# Residue replacements in an antibody Fv designed against a Rhodothermus PqqD family protein

Target, a PqqD family protein from Rhodothermus: MARYEPDPRVNFTRFDEGEGVLLHLETKSYYTLNATGVFIWEQLEAGRRTIEALVAALLDHYEVTQEEAERQVRAFLEELEQEGLVQRQV

Starting Fv, with heavy (H:) and light (L:) chains each numbered sequentially: VH: EVQLVESGGGLVQPGGSLRLSCAASGFTFSGYSMNWVRQAPGKGLEWVGQILDKDFSYTTHYAESVKGRFTISRDDSKNSLYLQMNSLKTEDTAVYYCARGRKRKTKDGGYWGQGTTVTVSS VL: DIVMTQTPLSLSVTPGQPASISCKSSQSLTYGGRITFLNWVLQKPGQSPQRLIYEASNRLSGVPDRFSGSGSGTDFTLKISRVEAEDVGVYYCMQTYKAPTFGQGTKLEIK

A model of the two together, with the target as the first chain:
């Protein structure tokens, strides 16, 4: 089961109405988060580091199908990994 | 008091188009996913599709039987849900219900409108 | 698509007696061993459908406690401990794991 670790050099800032931004302090790249992105990032920081754990958290908070929750989590983690904001560990 | 009122049903020929509306009141419409469910005469329930709320970027999903022909939209400023039906077939003849999604961790009852009838016939 | 199969399709019950309806899904509706995407819906004669049970076993507000749901994975049951005249109608199981699908319906009648 792959684990996703937030990069320790990433700073998270939450804005009004559930949006936020991730800033990589070394590269100065930034990544904007909508409400679901903020929720998932906060779960990562809280120690939920697998797709299964993040999907379960999303399903506990939102009324969506399992299929939609998994799609949202996978797409989000893939994008963050590509941007260097999380590291995948097997 | 939660109310969902469908309108726009009627008689249409195969190949035609029809637009259904659902007017919502008594709750914060923008915070709920919304669904269309239909029931052919004398038959069971069939989910048609859904549109999620703003937190999910209004993502839509459709039953395979209507994909490509039906489009769901919503206007949160008007508390309204819509179903655009194109290329209608006789198999689309049904009562169409709009139904509010449920918030997780609540015991609120499911809310369905009274339905609007669509008849597709020569 | 997840196929939902209900048994029986019709049920005739003497008032005050119990009733039981089975629902089977073509794949598991339980995620992570804890969240089950199975609902029960009732459509009374001449009325719109209404949801009775969510997550296999939880009653919605206003649903009498004589209704109980159970099951996980692929096998689910709705029980009515003492059927009343107002319970007549068609009962559907519905999954929301993927694109929602309904069972065929079980018509409950009073003898």

All structures and binding effects described here were predicted by computation, and none were measured.

## Step 1. L:Y31 and L:R34

Replacing Y with L at position L:31 and R with Y at position L:34 gave a design predicted to bind far worse than the starting template. L:Y31 had rested against target V55, A56, L59 and Q66, while L:R34 had formed a salt bridge with target D60. The variant could not be placed reliably on the target. Losing the ring, the charge or both from CDR-L1 may have been responsible.

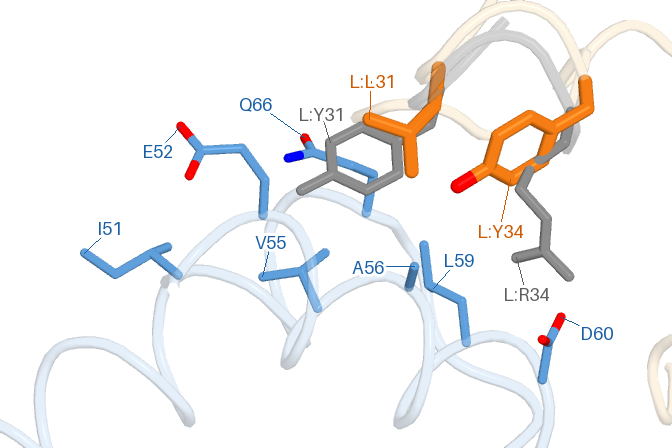
Y to L at L:31 and R to Y at L:34, with old side chains in gray, new ones in orange and target residues, including V55, L59, D60 and Q66, in blue. Here and below, any dashes link polar atoms that lie close in one sampled model; the text follows the consensus of the predictions, so the two can differ.

## Step 2. H:K103

K to L at position H:103 left predicted binding about the same. Both side chains only grazed target E63, suggesting that the charge at this CDR-H3 position contributed little. The template was unchanged.

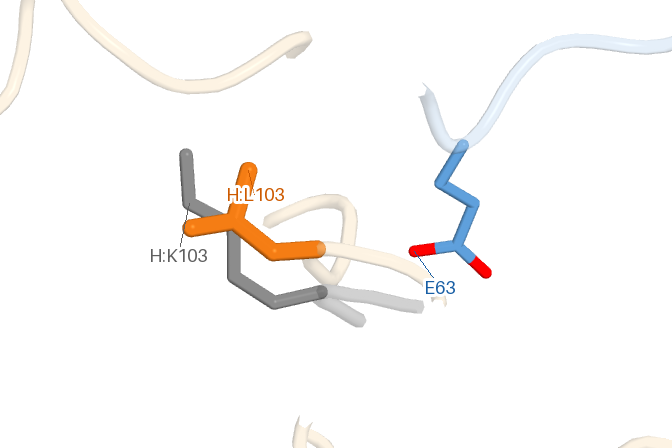
K to L at H:103, beside target E63.

## Step 3. L:G32

With G to L at position L:32, the design outperformed the template in silico. Glycine had made marginal contact with target E52, whereas leucine packed against it. Glutamate has a nonpolar stem below its charged tip, and covering that surface may explain the gain. This design became the template.

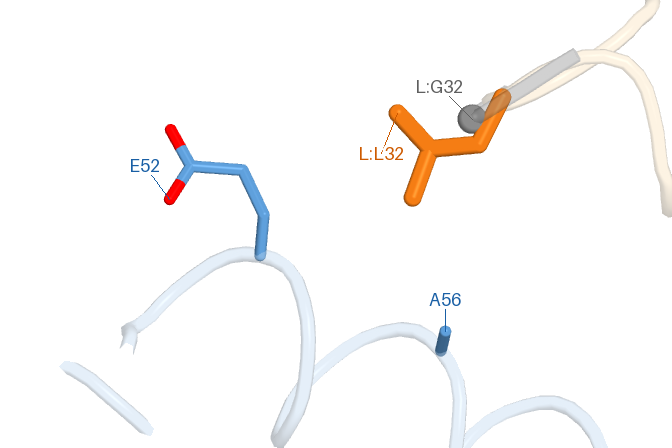
G to L at L:32, with target E52 and A56.

## Step 4. H:S57 and L:Y97

S to N at position H:57, together with Y to N at position L:97, was computed to be unfavorable and was not kept. H:57 only brushed target N34 in either form. In CDR-L3, L:Y97 had packed against target Q66 and made backbone-to-backbone hydrogen bonds with Q66 and E67. Asparagine kept the backbone bond to Q66 and added another hydrogen bond to it, but lost the packing and the bond to E67.

Elsewhere, L:I35 gained contact with target A56, and H:R102 lost a salt bridge with target E63. The contacts pointed toward L:97 as the cause, although the pair was not separated.

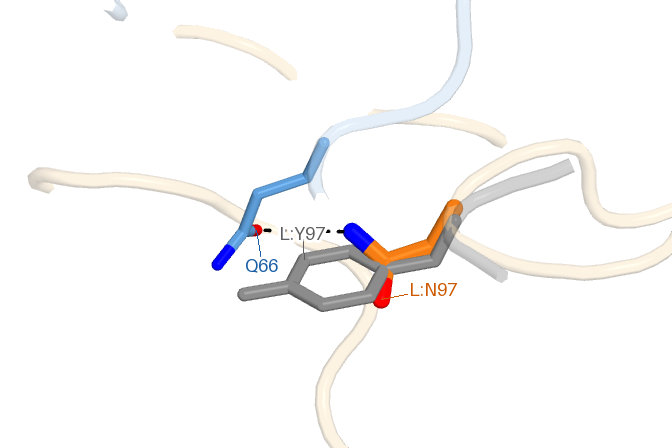
Y to N at L:97, beside target Q66.

## Step 5. L:F37 and L:Y97

F to Y at position L:37 and Y to I at position L:97 made the design far less likely to bind, by the model. Both original rings had lain against target Q66, and L:F37 had also touched L59. No dependable complex emerged. An added hydroxyl may have crowded the site, or the branched isoleucine may have substituted poorly for a flat ring. The template was retained.

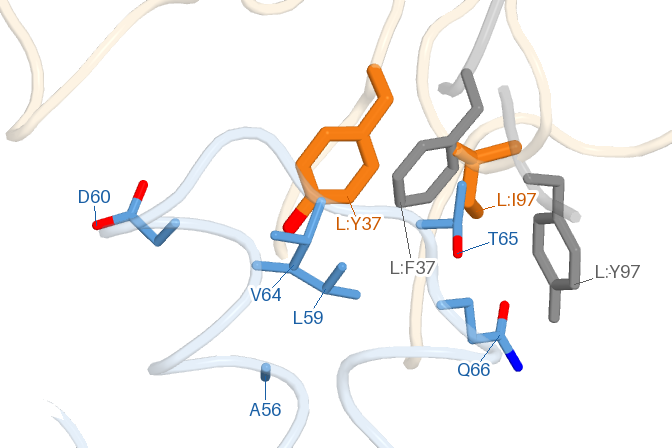
F to Y at L:37 and Y to I at L:97, with target L59, T65 and Q66.

## Step 6. H:F56

The single replacement F to Y at position H:56 was predicted to bind far worse and was discarded. This CDR-H2 phenylalanine had nestled among target T36, Y62, V64 and Q72, and the variant had no convincing binding arrangement. Because tyrosine differs only by a hydroxyl, the site probably lacked either room for that group or a partner to compensate for burying it.

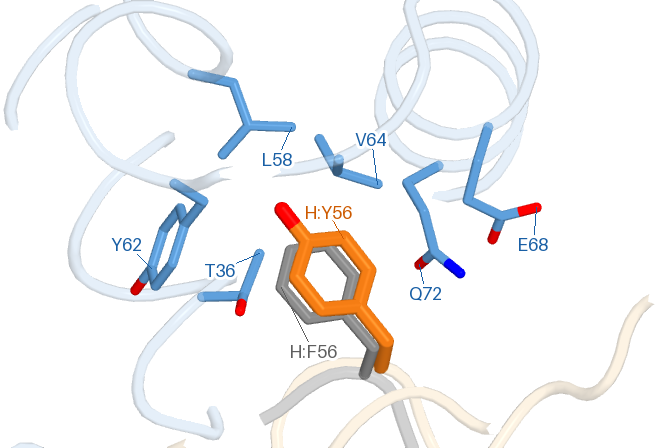
F to Y at H:56, among target T36, Y62, V64 and Q72.

## Step 7. H:D55 and L:I35

A design carrying D to Y at position H:55 and I to T at position L:35 greatly underperformed in silico. H:D55 had contacted target A35 and Y62 and made a backbone hydrogen bond with T36, while L:I35 had leaned on target L59. The new binding geometry was too uncertain to interpret. Excess bulk at H:55 and reduced nonpolar surface at L:35 were both plausible causes, and neither replacement was kept.

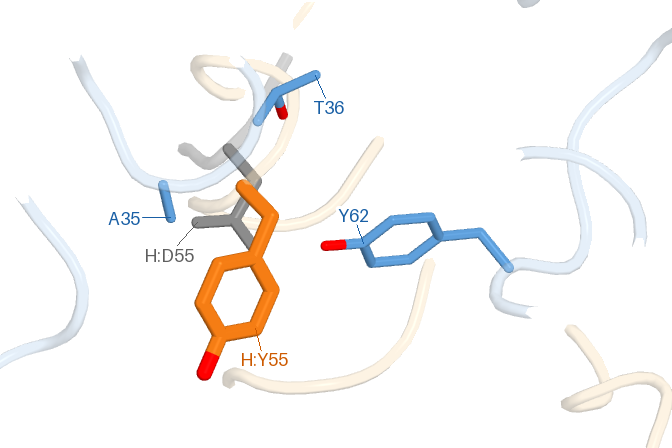
D to Y at H:55, with target A35, T36 and Y62.

## Step 8. L:Y31 and L:Y97

Y to S at position L:31, combined with Y to R at position L:97, was computed to be strongly unfavorable. Both tyrosines had packed against target Q66, with L:Y31 also covering V55 and L59. The model found no reliable placement for the variant. A small polar residue and a flexible charged one presumably could not supply the same broad surface, and the template stood.

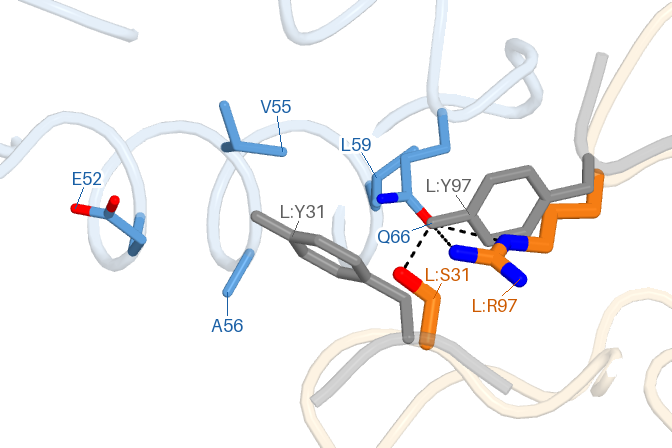
Y to S at L:31 and Y to R at L:97, with target V55, L59 and Q66.

## Step 9. L:F37

After F to P at position L:37, the design was predicted to bind worse and was set aside. Phenylalanine had contacted target L59 and Q66, but proline made no persistent contact. Also lost were the hydrogen bond from H:H61 to target E68, the salt bridge from L:R34 to target D60 and the backbone bond from L:Y97 to target E67.

H:F56 gained packing against target E68 and L:Y31 against target E52, while L:R34 came near the like charge of target R48. Such widespread changes suggested that losing the aromatic ring, or constraining the backbone with proline, had shifted the whole Fv.

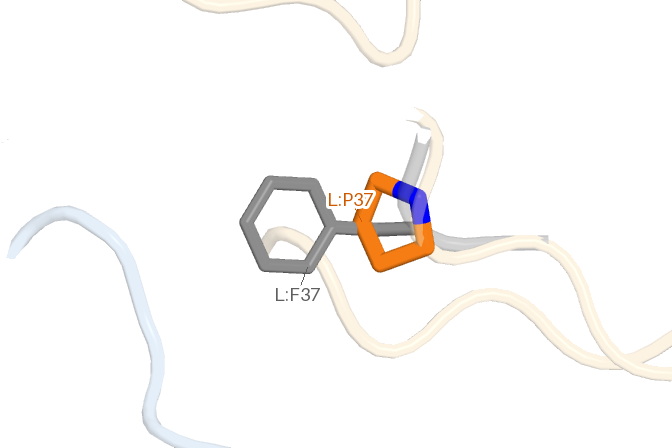
F to P at L:37, with the old binder superimposed on the new pose and no target residue near enough to be drawn.

## Step 10. L:Y31 and L:Y97

Y to G at position L:31 and Y to H at position L:97 left the Fv far less likely to bind, by the model. No trustworthy complex was obtained. Glycine removed the side chain that had covered target V55, L59 and Q66, and histidine offered a smaller, more polar ring where L:Y97 had met Q66. Lost packing was again a likely explanation, and the pair was dropped.

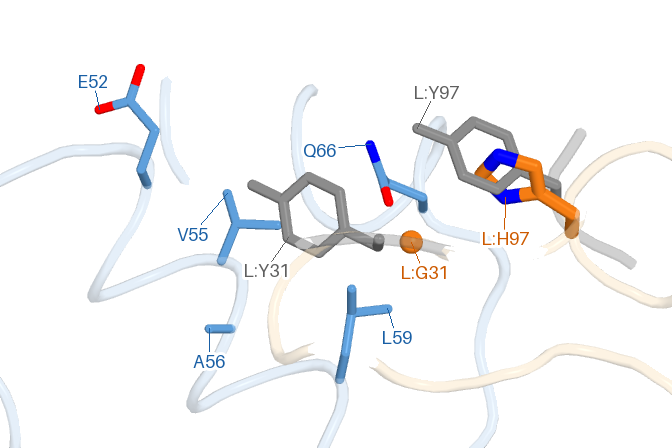
Y to G at L:31 and Y to H at L:97, with target V55, L59 and Q66.

## Step 11. L:Y97

On its own, Y to L at position L:97 underperformed the template in silico. Leucine preserved the packing and backbone hydrogen bond with target Q66 but, like asparagine in step 4, lost the backbone bond with E67. H:R104 also lost its salt bridge with target D60. Tyrosine, which was retained, may help position the CDR-L3 backbone to make both bonds.

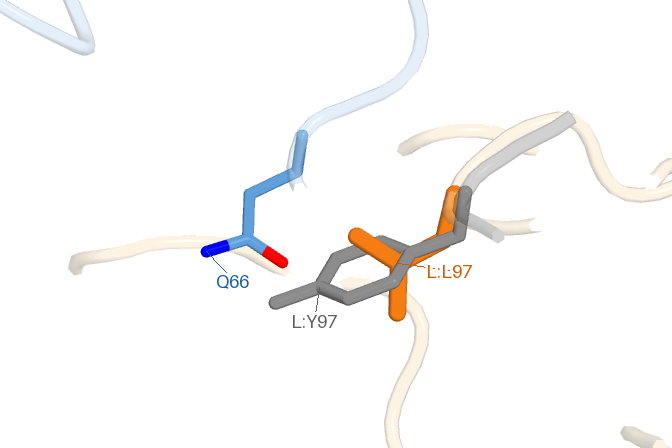
Y to L at L:97, beside target Q66.

## Step 12. H:D55 and H:F56

The pairing of D to E at position H:55 with F to L at position H:56 was computed to be unfavorable. Glutamate kept the contacts with target A35, T36 and Y62 and added a hydrogen bond to Y62. Leucine still touched target T36 and Y62 but no longer reached V64 or Q72. Incomplete filling of the phenylalanine site may have outweighed the new bond. The template did not change.

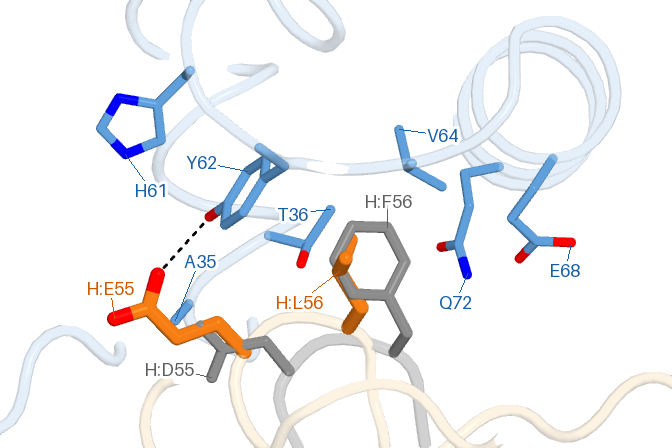
D to E at H:55 and F to L at H:56, with target A35, T36, Y62, V64 and Q72.

## Step 13. H:D55 and L:L32

With D to E at position H:55 and L to F at position L:32, the Fv was predicted to bind worse. Glutamate again contacted target A35 and hydrogen-bonded to Y62, but this time lost the packing against Y62 and the backbone bond with T36. L:F32 lay against target E52 as leucine had, and L:R34 gained contact with target A56. The visible losses were at H:55, although a cost from the larger L:32 could not be excluded. Neither replacement was adopted.

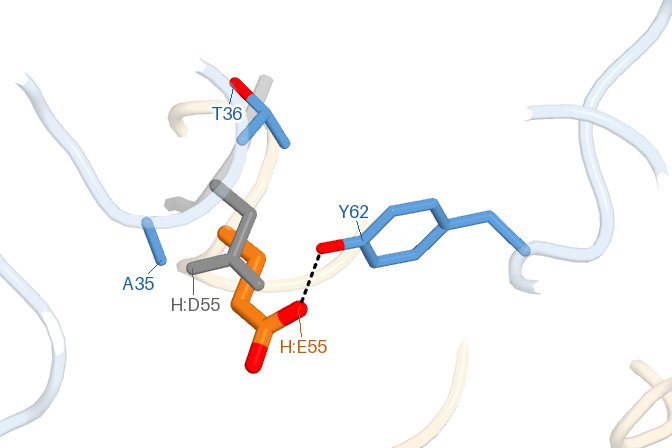
D to E at H:55, with target A35, T36 and Y62.

## Step 14. H:K103 and H:R104

K to L at position H:103 and R to K at position H:104 made the design more likely to bind, by the model, and it became the template. H:103 still only skimmed target E63. H:K104 kept the hydrogen bond to the backbone of target L59 and the packing against D60, but exchanged packing against L59 and E63 for target H61 and Y62. The salt bridge from this position to D60 disappeared, as did the packing of L:L32 against target E52.

Since the H:103 replacement had been neutral in step 2, H:K104 was the likelier contributor, perhaps because its slimmer tip fitted better where the target helix ends.

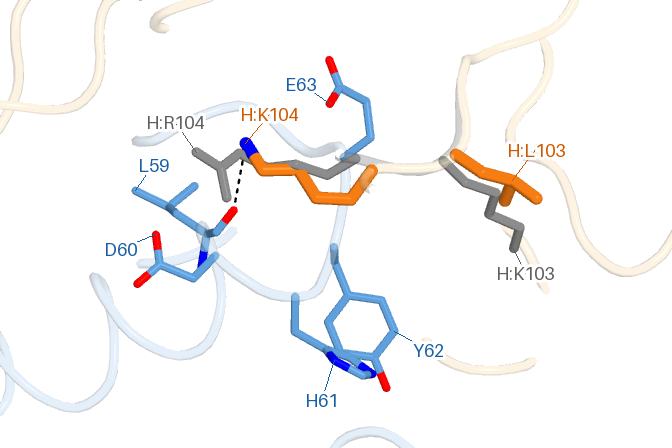
K to L at H:103 and R to K at H:104, with target residues L59 through E63.

## Step 15. L:Y31 and L:L32

Y to K at position L:31, with L to I at position L:32, underperformed in silico by a wide margin and was rejected. L:Y31 had covered target V55, L59 and Q66, whereas L:L32 had only light contact with target E52 and A56. The variant had no well-defined position on the target. Putting a charge in place of a ring over a largely nonpolar patch seemed the more probable cause, but this was not isolated.

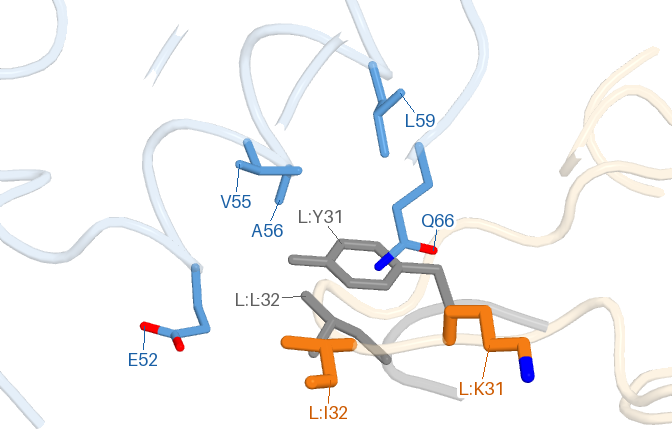
Y to K at L:31 and L to I at L:32, with target E52, V55, A56, L59 and Q66.

## Step 16. H:S33 and H:T106

S to N at position H:33 and T to S at position H:106 were together computed to be favorable, and both entered the template. Neither original residue had made lasting contact with the target. The longer asparagine in CDR-H1 formed a hydrogen bond to the backbone of target E63, while H:S106 still made no stable contact. The new bond offered the simplest explanation, though an indirect effect of H:106 remained possible.

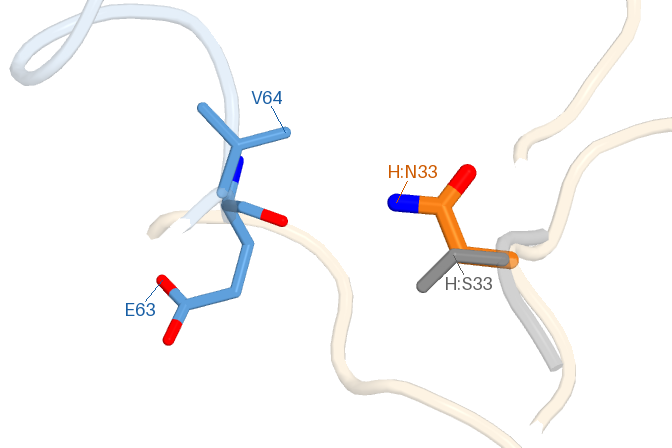
S to N at H:33, with target E63 and V64.

## Step 17. L:I35 and L:K98

The design with I to Y at position L:35 and K to S at position L:98 was predicted to bind better, and both replacements were kept. Isoleucine had contacted only target L59. Tyrosine spread across A56, L59 and D60, hydrogen-bonding to D60 and to the backbone of A56. L:98 packed against target E67 before and after. The gain plausibly came from tyrosine matching a partly nonpolar, partly polar helix face, although neither replacement was tested alone.

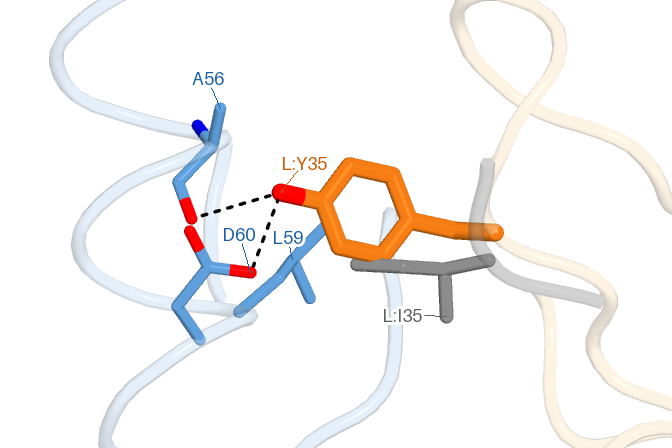
I to Y at L:35, with target A56, L59 and D60.

## The final design and the target's preferences

The design from step 17 was the best overall and was predicted to bind far better than the starting Fv. Its new residues were H:N33, H:L103, H:K104, H:S106, L:L32, L:Y35 and L:S98.

Final sequence: VH: EVQLVESGGGLVQPGGSLRLSCAASGFTFSGYNMNWVRQAPGKGLEWVGQILDKDFSYTTHYAESVKGRFTISRDDSKNSLYLQMNSLKTEDTAVYYCARGRLKKSKDGGYWGQGTTVTVSS VL: DIVMTQTPLSLSVTPGQPASISCKSSQSLTYLGRYTFLNWVLQKPGQSPQRLIYEASNRLSGVPDRFSGSGSGTDFTLKISRVEAEDVGVYYCMQTYSAPTFGQGTKLEIK

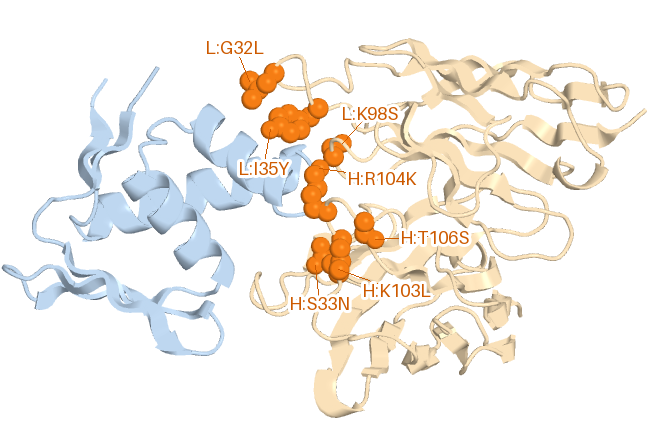
The final complex, with the target in pale blue, the binder in pale orange and side chains that differ from the start as orange spheres.

The predictions favored an interface carried by aromatic side chains: H:F56 among target T36, Y62, V64 and Q72, and L:Y31, L:F37 and L:Y97 around target L59 and Q66. Single replacements supported the preferences at H:56, L:37 and L:97. L:Y31 was only replaced in pairs, but every such design was predicted to bind far worse.

Around these rings, the model favored leucine at L:32 near target E52. From paired replacements, it also favored side chains able to hydrogen-bond to the target backbone: tyrosine at L:35 for A56, lysine at H:104 for L59 and asparagine at H:33 for E63. Positive residues met the acidic surface in the final complex, with L:R34 paired to target D60, H:R102 and H:K104 to target E63, and H:K54 to target E17.

The predictions argued against exchanging the central rings for smaller, aliphatic or charged residues, and against adding even a hydroxyl at H:56. Designs that enlarged H:D55 were also disfavored, always alongside another replacement. New hydrogen bonds accompanied better predicted binding only where the aromatic packing was preserved.